# Mutating a nanobody against the sulfur carrier protein ThiS

The starting design was a 125-residue nanobody (VHH) that sat against ThiS, a sulfur carrier protein from Bacteroidota, mainly through CDR2 and CDR3.

Target sequence: MPEVFINQQSFELPDGGRVADVLPLLQIVQADGIAIAVNEMVVPRPEWVNYRLQAGDRVFVIRATQGG

Starting nanobody: DVQLVESGGGLVQPGGSLRLSCAASGFTLRSSIMGWFRQAPGKEREFIGAISAGSSFTYYADSEQGRFTISRDNSKNTLYLQMNSLRPEDTAVYYCAKAKSPLFIDVDEGEYDYWGQGTLVTVSS

Predicted complex (target, then binder):
Amino acid sequence: MPEVFINQQSFELPDGGRVADVLPLLQIVQADGIAIAVNEMVVPRPEWVNYRLQAGDRVFVIRATQGG
Amino acid sequence: DVQLVESGGGLVQPGGSLRLSCAASGFTLRSSIMGWFRQAPGKEREFIGAISAGSSFTYYADSEQGRFTISRDNSKNTLYLQMNSLRPEDTAVYYCAKAKSPLFIDVDEGEYDYWGQGTLVTVSS
């Protein structure tokens, strides 16, 4: 199971883990206003479901719209 | 106790450059998400950008269009904002802030719990 880093914290993903799987790991229910970067490159939201993460990938999650 | 002290503000001509510093004490700056905000006269405080904990990943508001760069020097426990191609619209008090959570970069100022007193940047001919 590949180990990836989300904002410095290590997580093990299920086999074939993708960017879309990051949000449930962080217990984020709504993706609205969320941006995700992998290895310092933003991954557009339509690509999340098909972007495969590899061991050692560094993922950054940004809440890009203010919450109320 | 946690303190943030901004410095480096001043008067600069349009098109000029300025580097702001934010000296942190009472915590290790590398372990926190840090943000830069500004407040122009008569306006609400607005997010400029932030730097992740533990790495050099940075995120910027679209309005800055690549003119600003956030960095840090962990050996000096100091955060920086390099501002280039300054315009009169950049006139504001600039604040550094420490995020409550190390997990996300957030543009909402309510997610930051420690703030400096600010440093004034005036861009005028």
């Amino acid at each position: 199971m590949p180990e990836v880093f989300i904002n410095q914290q290590s997580f093990e993903l299920p086999d074939g883990g993708r960017v879309a799987d990051v949000l449930p790991l962080l217990q984020i229910v709504q993706a609205d206003g969320i941006a995700i970067a992998v290895n310092e490159m933003v991954v557009p939201r339509p690509e999340w479901v098909n972007y495969r993460l590899q061991a050692g990938d560094r993922v950054f999650v940004i809440r890009a719209t203010q919450g109320g | 106790d946690v303190q943030l002290v901004e410095s480096g503000g001043g008067l600069v001509q349009p098109g000029g450059s300025l580097r702001l510093s934010c000296a942190a004490s009472g915590f290790t700056l590398r372990s926190s998400i840090m943000g830069w905000f500004r407040q122009a006269p008569g306006k609400e405080r607005e997010f400029i950008g932030a730097i992740s904990a533990g790495s050099s990943f940075t995120y910027y508001a679209d309005s800055e269009q690549g003119r600003f760069t956030i960095s840090r020097d962990n050996s000096k426990n100091t955060l920086y904002l390099q501002m280039n191609s300054l315009r009169p619209e950049d006139t504001a008090v600039y604040y550094c802030a420490k995020a409550k959570s190390p997990l996300f970069i957030d543009v909402d100022e309510g997610e930051y719990d420690y703030w400096g007193q600010g440093t004034l940047v005036t861009v005028s001919s």

All structures and binding effects here came from calculation rather than experiment. Numbering is sequential along each chain, with no antibody scheme applied.

In CDR3, Ile105 and Val107 hydrogen-bonded backbone to backbone with the target strand carrying Val61 and Arg63, while the nanobody's Asp106 formed a salt bridge with that arginine. In CDR2, Phe57 lay across target Ala37, Glu40, Phe60 and Ile62. Both loops also reached the target's Asn7 to Gln9 segment. Each candidate was made by mutating the incumbent, the best nanobody so far, and was compared with it.

## Ser56→Asn

Predicted binding was essentially unchanged by Ser56→Asn in CDR2. Serine had only brushed target Glu40, and asparagine found no lasting partner, so there was probably little to lose. The starting design remained the incumbent.

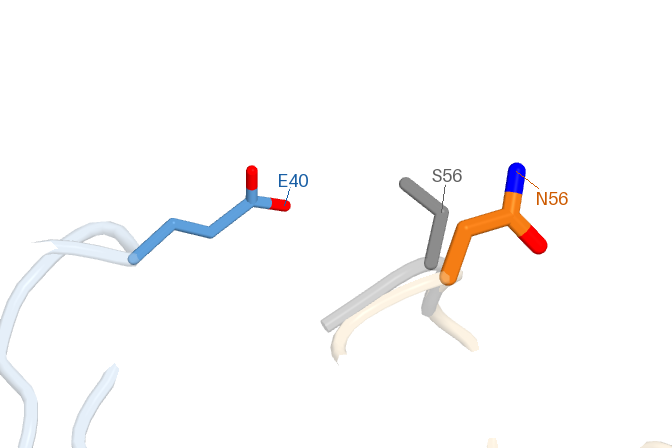
Ser56→Asn beside target Glu40, with the old side chain gray, the new one orange and the target blue. In every panel, a dashed line is a polar contact in that particular model; the discussion ignores those that don't recur across predictions.

## Ile105→Ala + Val107→Ser + Asp108→His

These CDR3 mutations left predicted affinity about the same and were not kept. The backbone bonds to target Val61 and Arg63 survived, which may explain the tolerance. Ser107 and His108 hydrogen-bonded to target Thr65, while the nanobody's Phe57 lost its contact with target Ile62.

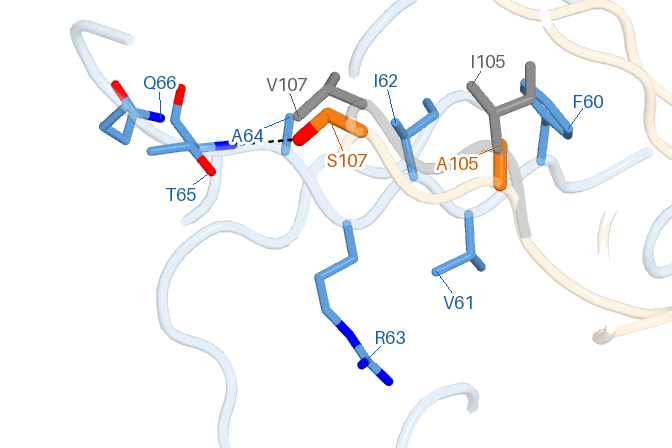
Ile105→Ala + Val107→Ser along target Phe60 to Gln66.

## Pro102→Thr

The calculation was indifferent to Pro102→Thr in CDR3, and the incumbent stayed. Proline grazed target Asn7, and threonine made similarly faint contact with target Asn7 and Gln9.

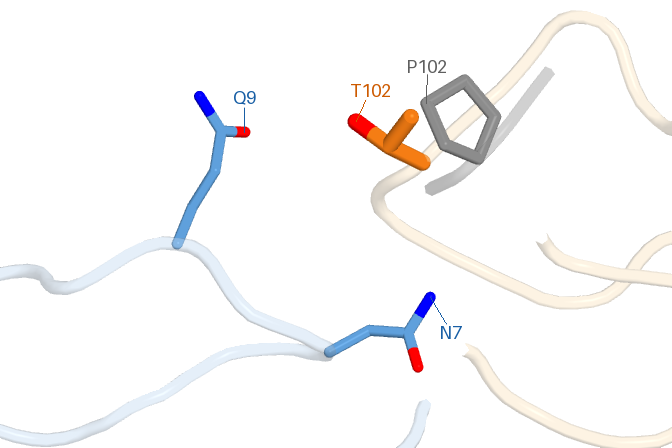
Pro102→Thr near target Asn7 and Gln9.

## Asp106→Glu

Asp106→Glu in CDR3 was expected to reduce affinity and was dropped. Glutamate keeps the charge but adds a methylene, so the salt bridge to target Arg63 may have depended on reach. That remained a guess, because the candidate could not be placed reliably.

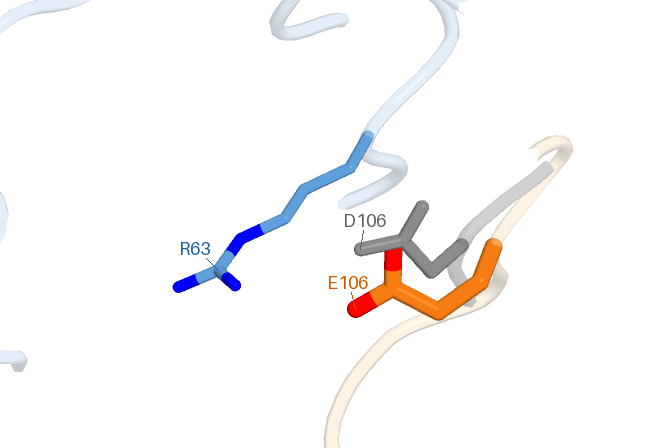
Asp106→Glu with target Arg63.

## Ser52→Ala + Phe104→Thr

Predicted binding was improved by this pair, which became the incumbent. In CDR2, Ala52 rested on target Phe60 as serine had, and a methyl group plausibly suited the ring better than a hydroxyl. In CDR3, Thr104 retained phenylalanine's contact with target Val61 but no longer reached target Ile28. Neither mutation could be credited from this comparison alone.

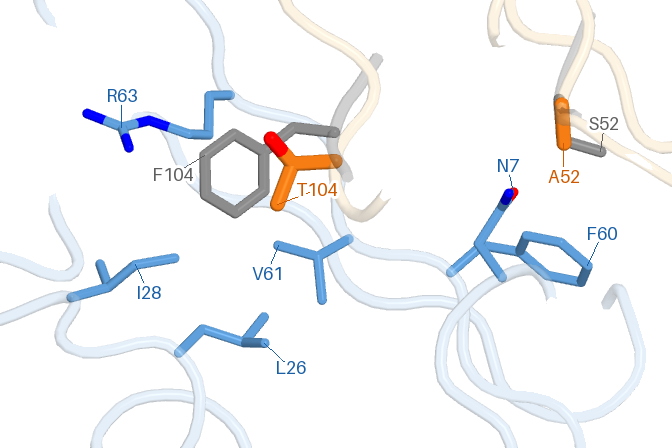
Ser52→Ala + Phe104→Thr with target residues including Ile28, Phe60 and Val61.

## Thr104→Ser + Ile105→Val

With these CDR3 neighbors shortened, predicted affinity was much lower, and the pair was discarded. The old side chains had packed against target Val61 and Ile62, but no trustworthy model emerged to show what changed. Alanine had been tolerated at 105 in another combination, so size there was not a sufficient explanation.

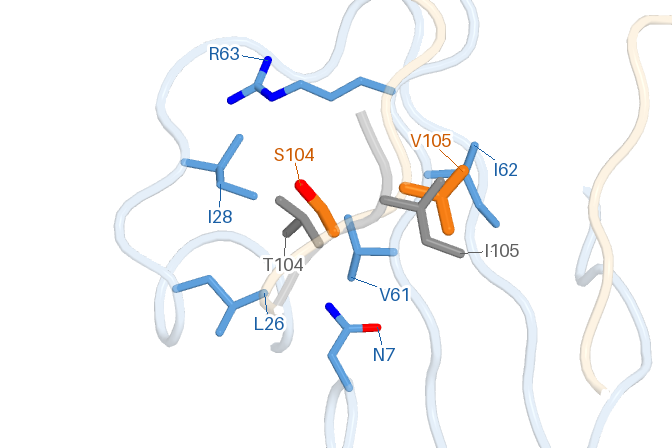
Thr104→Ser + Ile105→Val with target residues including Val61, Ile62 and Arg63.

## Arg30→Ser + Ala52→Arg + Val107→Thr

The calculation strongly disfavored this candidate, mutated in all three CDRs, and the incumbent stood. Arginine may have been too bulky where Ala52 met target Phe60. However, the binding mode was uncertain, and the other mutations could have contributed.

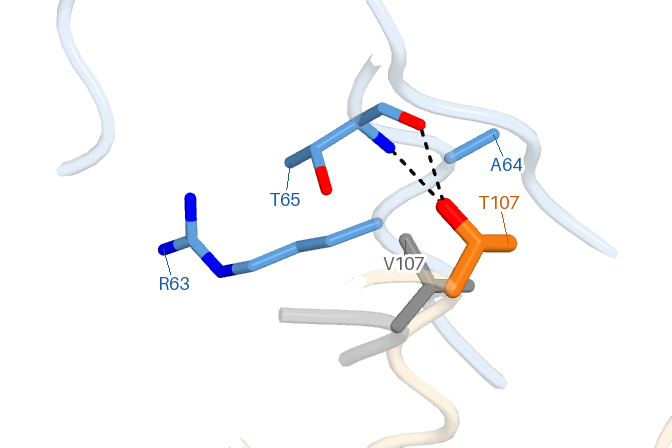
Val107→Thr beside target Arg63, Ala64 and Thr65.

## Tyr59→Trp

Tyr59→Trp in CDR2 was predicted to boost binding and was carried forward. Tyrosine had packed only against target Ile62, whereas tryptophan also reached target Ala35 and Val42. The larger ring probably covered this hydrophobic patch more fully. Elsewhere, the nanobody's Leu103 picked up target Ile6.

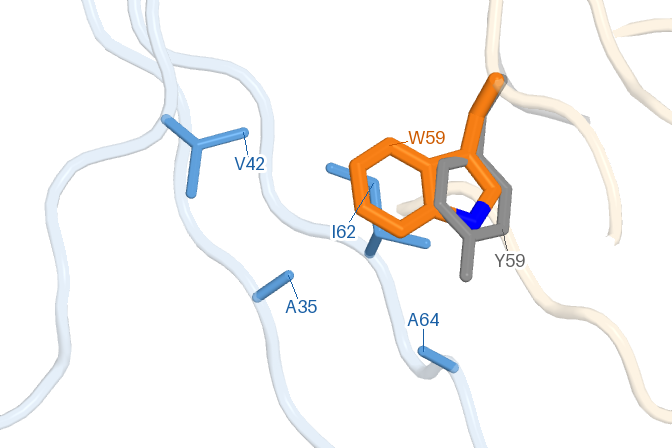
Tyr59→Trp with target Ala35, Val42, Ile62 and Ala64.

## Thr104→Phe

Restoring phenylalanine at 104 lowered predicted affinity, so threonine stayed. The ring kept the contact with target Val61 and added target Arg63, but neighboring Leu103 in CDR3 lost target Ile6. In this background, the extra bulk may have shifted the loop.

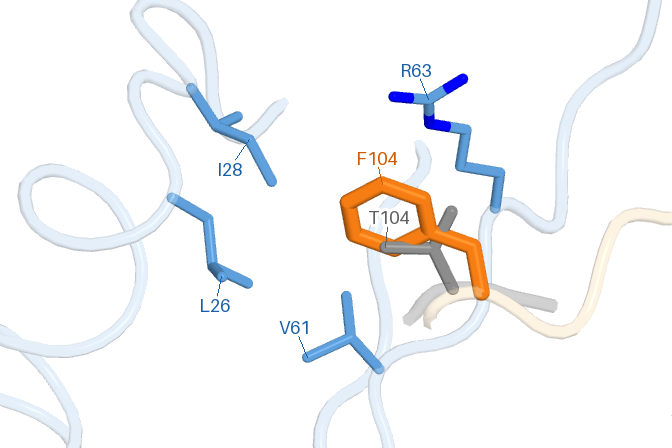
Thr104→Phe among target Leu26, Ile28, Val61 and Arg63.

## Ala53→Asn

Ala53→Asn in CDR2 made little difference to predicted binding and was not adopted. Alanine had packed against target Gln8 and bonded through its backbone to target Asn7. Asparagine offered a hydrogen bond to that same Asn7, which lost its contact with the nanobody's Ile33. The trade was apparently even.

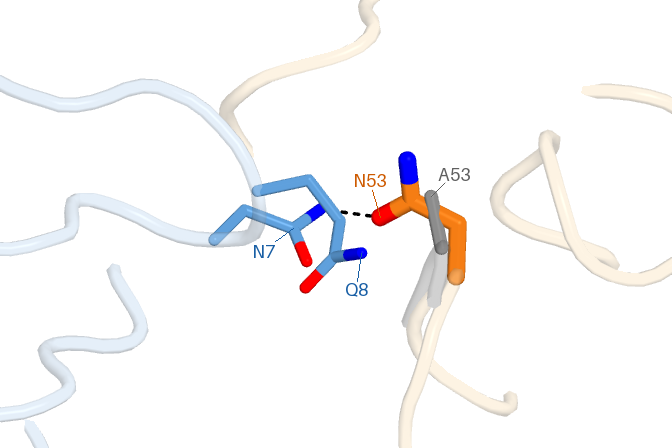
Ala53→Asn near target Asn7 and Gln8.

## Ile33→Asn

Predicted affinity was higher with Ile33→Asn in CDR1, giving a new incumbent. Isoleucine had simply leaned on target Asn7, while asparagine hydrogen-bonded to it, probably a better match for a polar amide. CDR3 adjusted too: Thr104 gained packing and a hydrogen bond with target Arg63, and the nanobody's Leu103 exchanged target Ile6 for target Leu26.

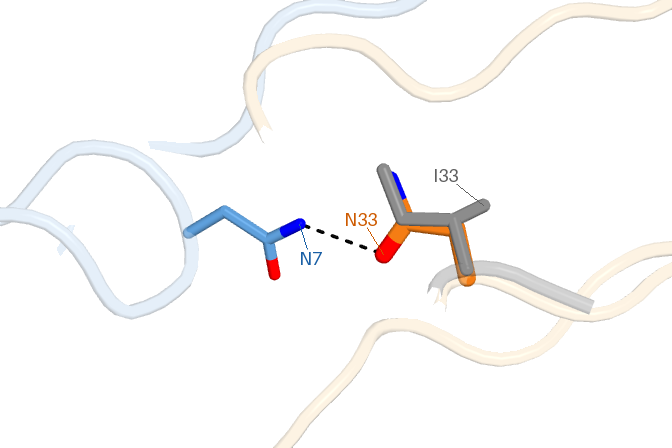
Ile33→Asn with target Asn7.

## Gly54→Tyr + Pro102→Asn

This CDR2 and CDR3 pair was predicted to diminish binding and was set aside. Tyr54 engaged target Gln8, but Asn102 lacked proline's backbone bond to target Asn7 and its packing against target Gln9. The nanobody's Asn33 also lost its hydrogen bond, suggesting a wider disturbance around this target loop.

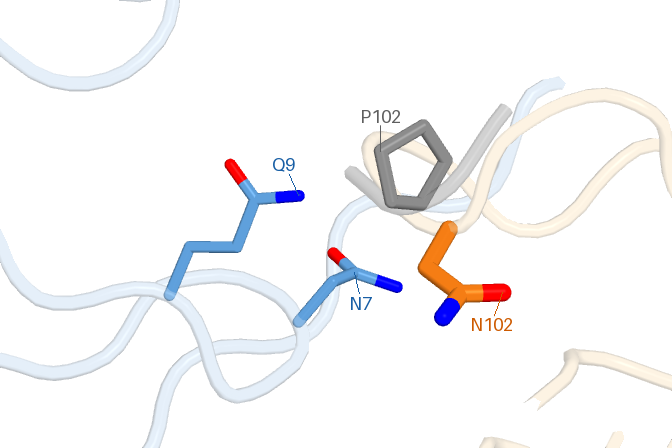
Pro102→Asn beside target Asn7 and Gln9.

## Asn33→Tyr + Asp108→Arg

Predicted binding was sharply reduced by these mutations, and neither was kept. No dependable complex was obtained. Losing Asn33's bond to target Asn7 was one possible cause. Asp108 had only skimmed target Thr65, but reversing its charge could also have mattered.

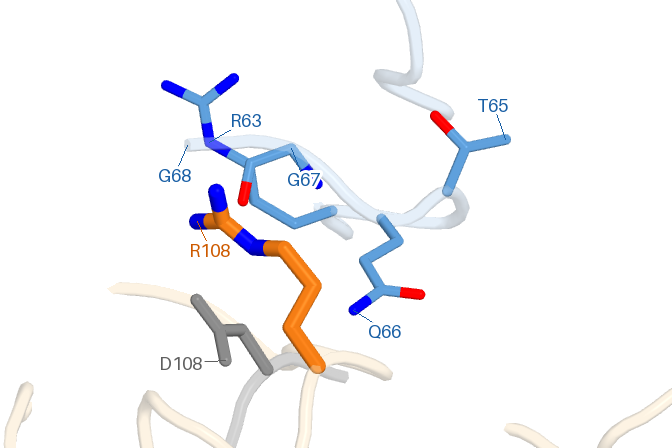
Asp108→Arg with target residues including Arg63, Thr65 and Gln66.

## Ala53→Pro + Val107→Ala

The calculation disfavored this combination, leaving the incumbent in place. Ala107 preserved valine's backbone bond to target Arg63 and its contact with target Ala64. Pro53 packed against target Asn7 and Gln8 but lost alanine's backbone hydrogen bond, making it the likelier cause.

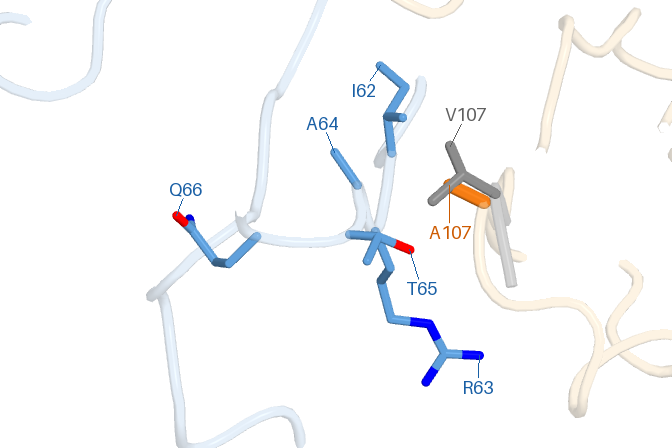
Val107→Ala along target Ile62 to Gln66.

## Ala53→Pro

On its own, Ala53→Pro was also expected to reduce affinity and was rejected. The backbone bond to target Asn7 disappeared again, this time along with the packing on target Gln8. Proline has no backbone NH to donate and restricts loop shape, either of which could account for both results.

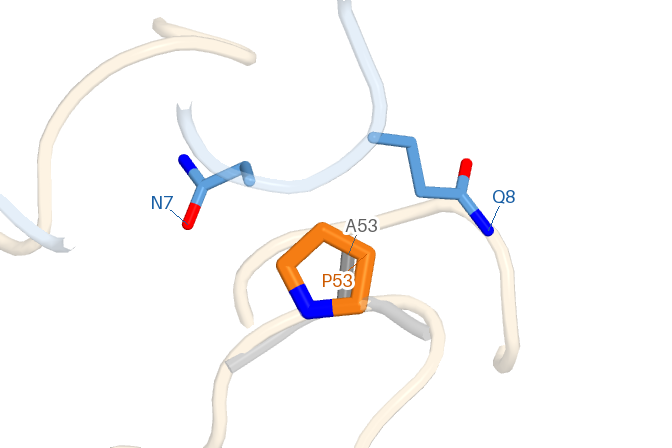
Ala53→Pro with target Asn7 and Gln8.

## Ala52→His + Ala53→Thr + Phe57→Tyr

Predicted affinity was far lower for this CDR2 candidate, so the incumbent held. His52 added contacts with target Asn7 and Gln8, but the nanobody's Thr53 had no stable partner and its Tyr57 lost target Ala37 and Ile62. The new contacts apparently failed to offset those losses, though no single mutation could be blamed.

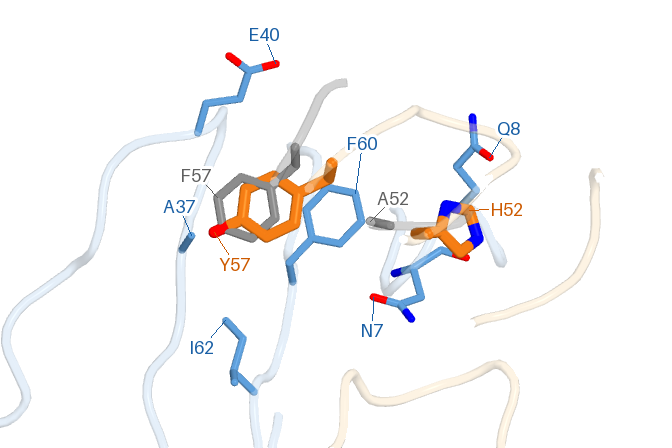
Ala52→His + Phe57→Tyr with target Asn7, Gln8, Ala37, Glu40, Phe60 and Ile62.

## Asp106→Arg

Asp106→Arg was predicted to diminish binding greatly and was discarded. It put a positive charge where aspartate had paired with target Arg63. Repulsion was a reasonable inference, although the calculation settled on no convincing arrangement.

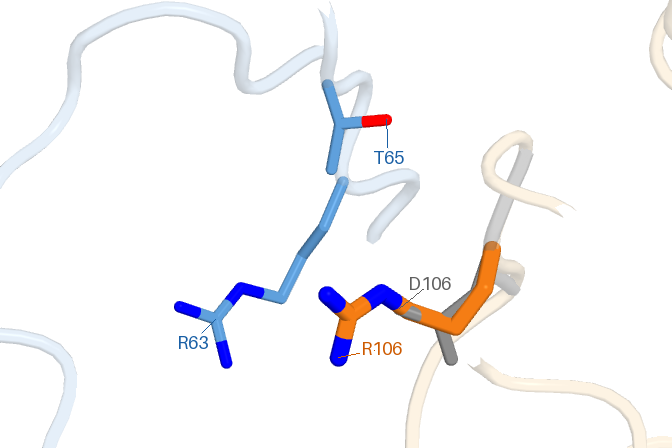
Asp106→Arg near target Arg63 and Thr65.

## Arg30→Ser + Ser31→Asp + Thr104→Phe

Together, these mutations were expected to enhance affinity, and the candidate became the incumbent. Phe104 gave up threonine's hydrogen bond but packed against target Leu26, Ile28, Val61 and Arg63, taking over the leucine contact from the nanobody's Leu103. CDR1 positions 30 and 31 only grazed target Gln8 before and after.

Since Thr104→Phe alone had been disfavored earlier, context seemed to matter. The more negative CDR1 or the presence of Asn33 might have made the difference, but the contacts did not settle it.

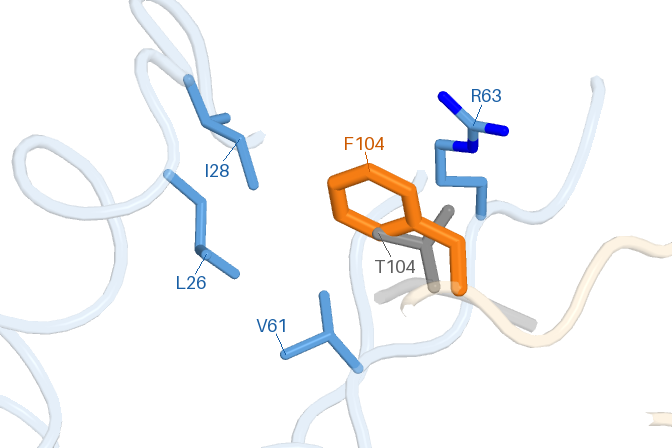
Thr104→Phe with target Leu26, Ile28, Val61 and Arg63.

## The final design and what ThiS wants from a binder

That last incumbent was the best overall, with a confidently modelled interface and much higher predicted affinity than the start. It carried Arg30→Ser + Ser31→Asp + Ile33→Asn + Ser52→Ala + Tyr59→Trp, with position 104 back at phenylalanine.

Final nanobody: DVQLVESGGGLVQPGGSLRLSCAASGFTLSDSNMGWFRQAPGKEREFIGAIAAGSSFTWYADSEQGRFTISRDNSKNTLYLQMNSLRPEDTAVYYCAKAKSPLFIDVDEGEYDYWGQGTLVTVSS

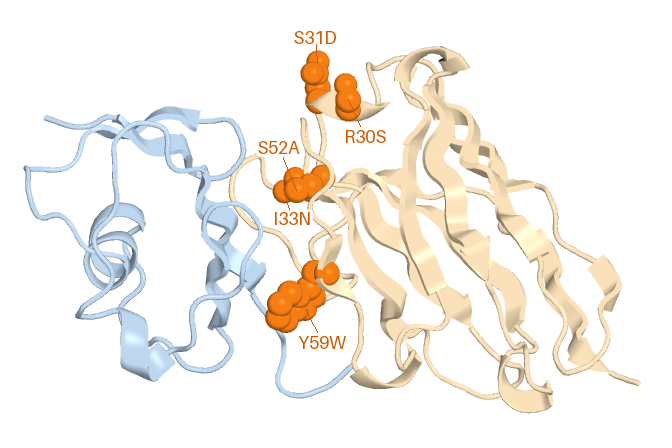
The final complex, with ThiS pale blue, the nanobody pale orange and side chains that differ from the start as orange spheres.

The predictions favored a CDR3 whose backbone at 105 and 107 paired with target Val61 and Arg63, with aspartate at 106 for the salt bridge. In CDR2, they favored a small Ala52 and the aromatic Phe57 and Trp59 over the hydrophobic surface around target Phe60 and Ile62. Target Asn7 and Gln8 were best served by the nanobody's Asn33 and small residues at 53 and 54. Position 104 took threonine or phenylalanine, depending on the background.

The calculations argued against lengthening Asp106, reversing its charge or putting proline at 53. Bulky residues at 33, 52 and 54 also looked risky, although they were tried only alongside other mutations.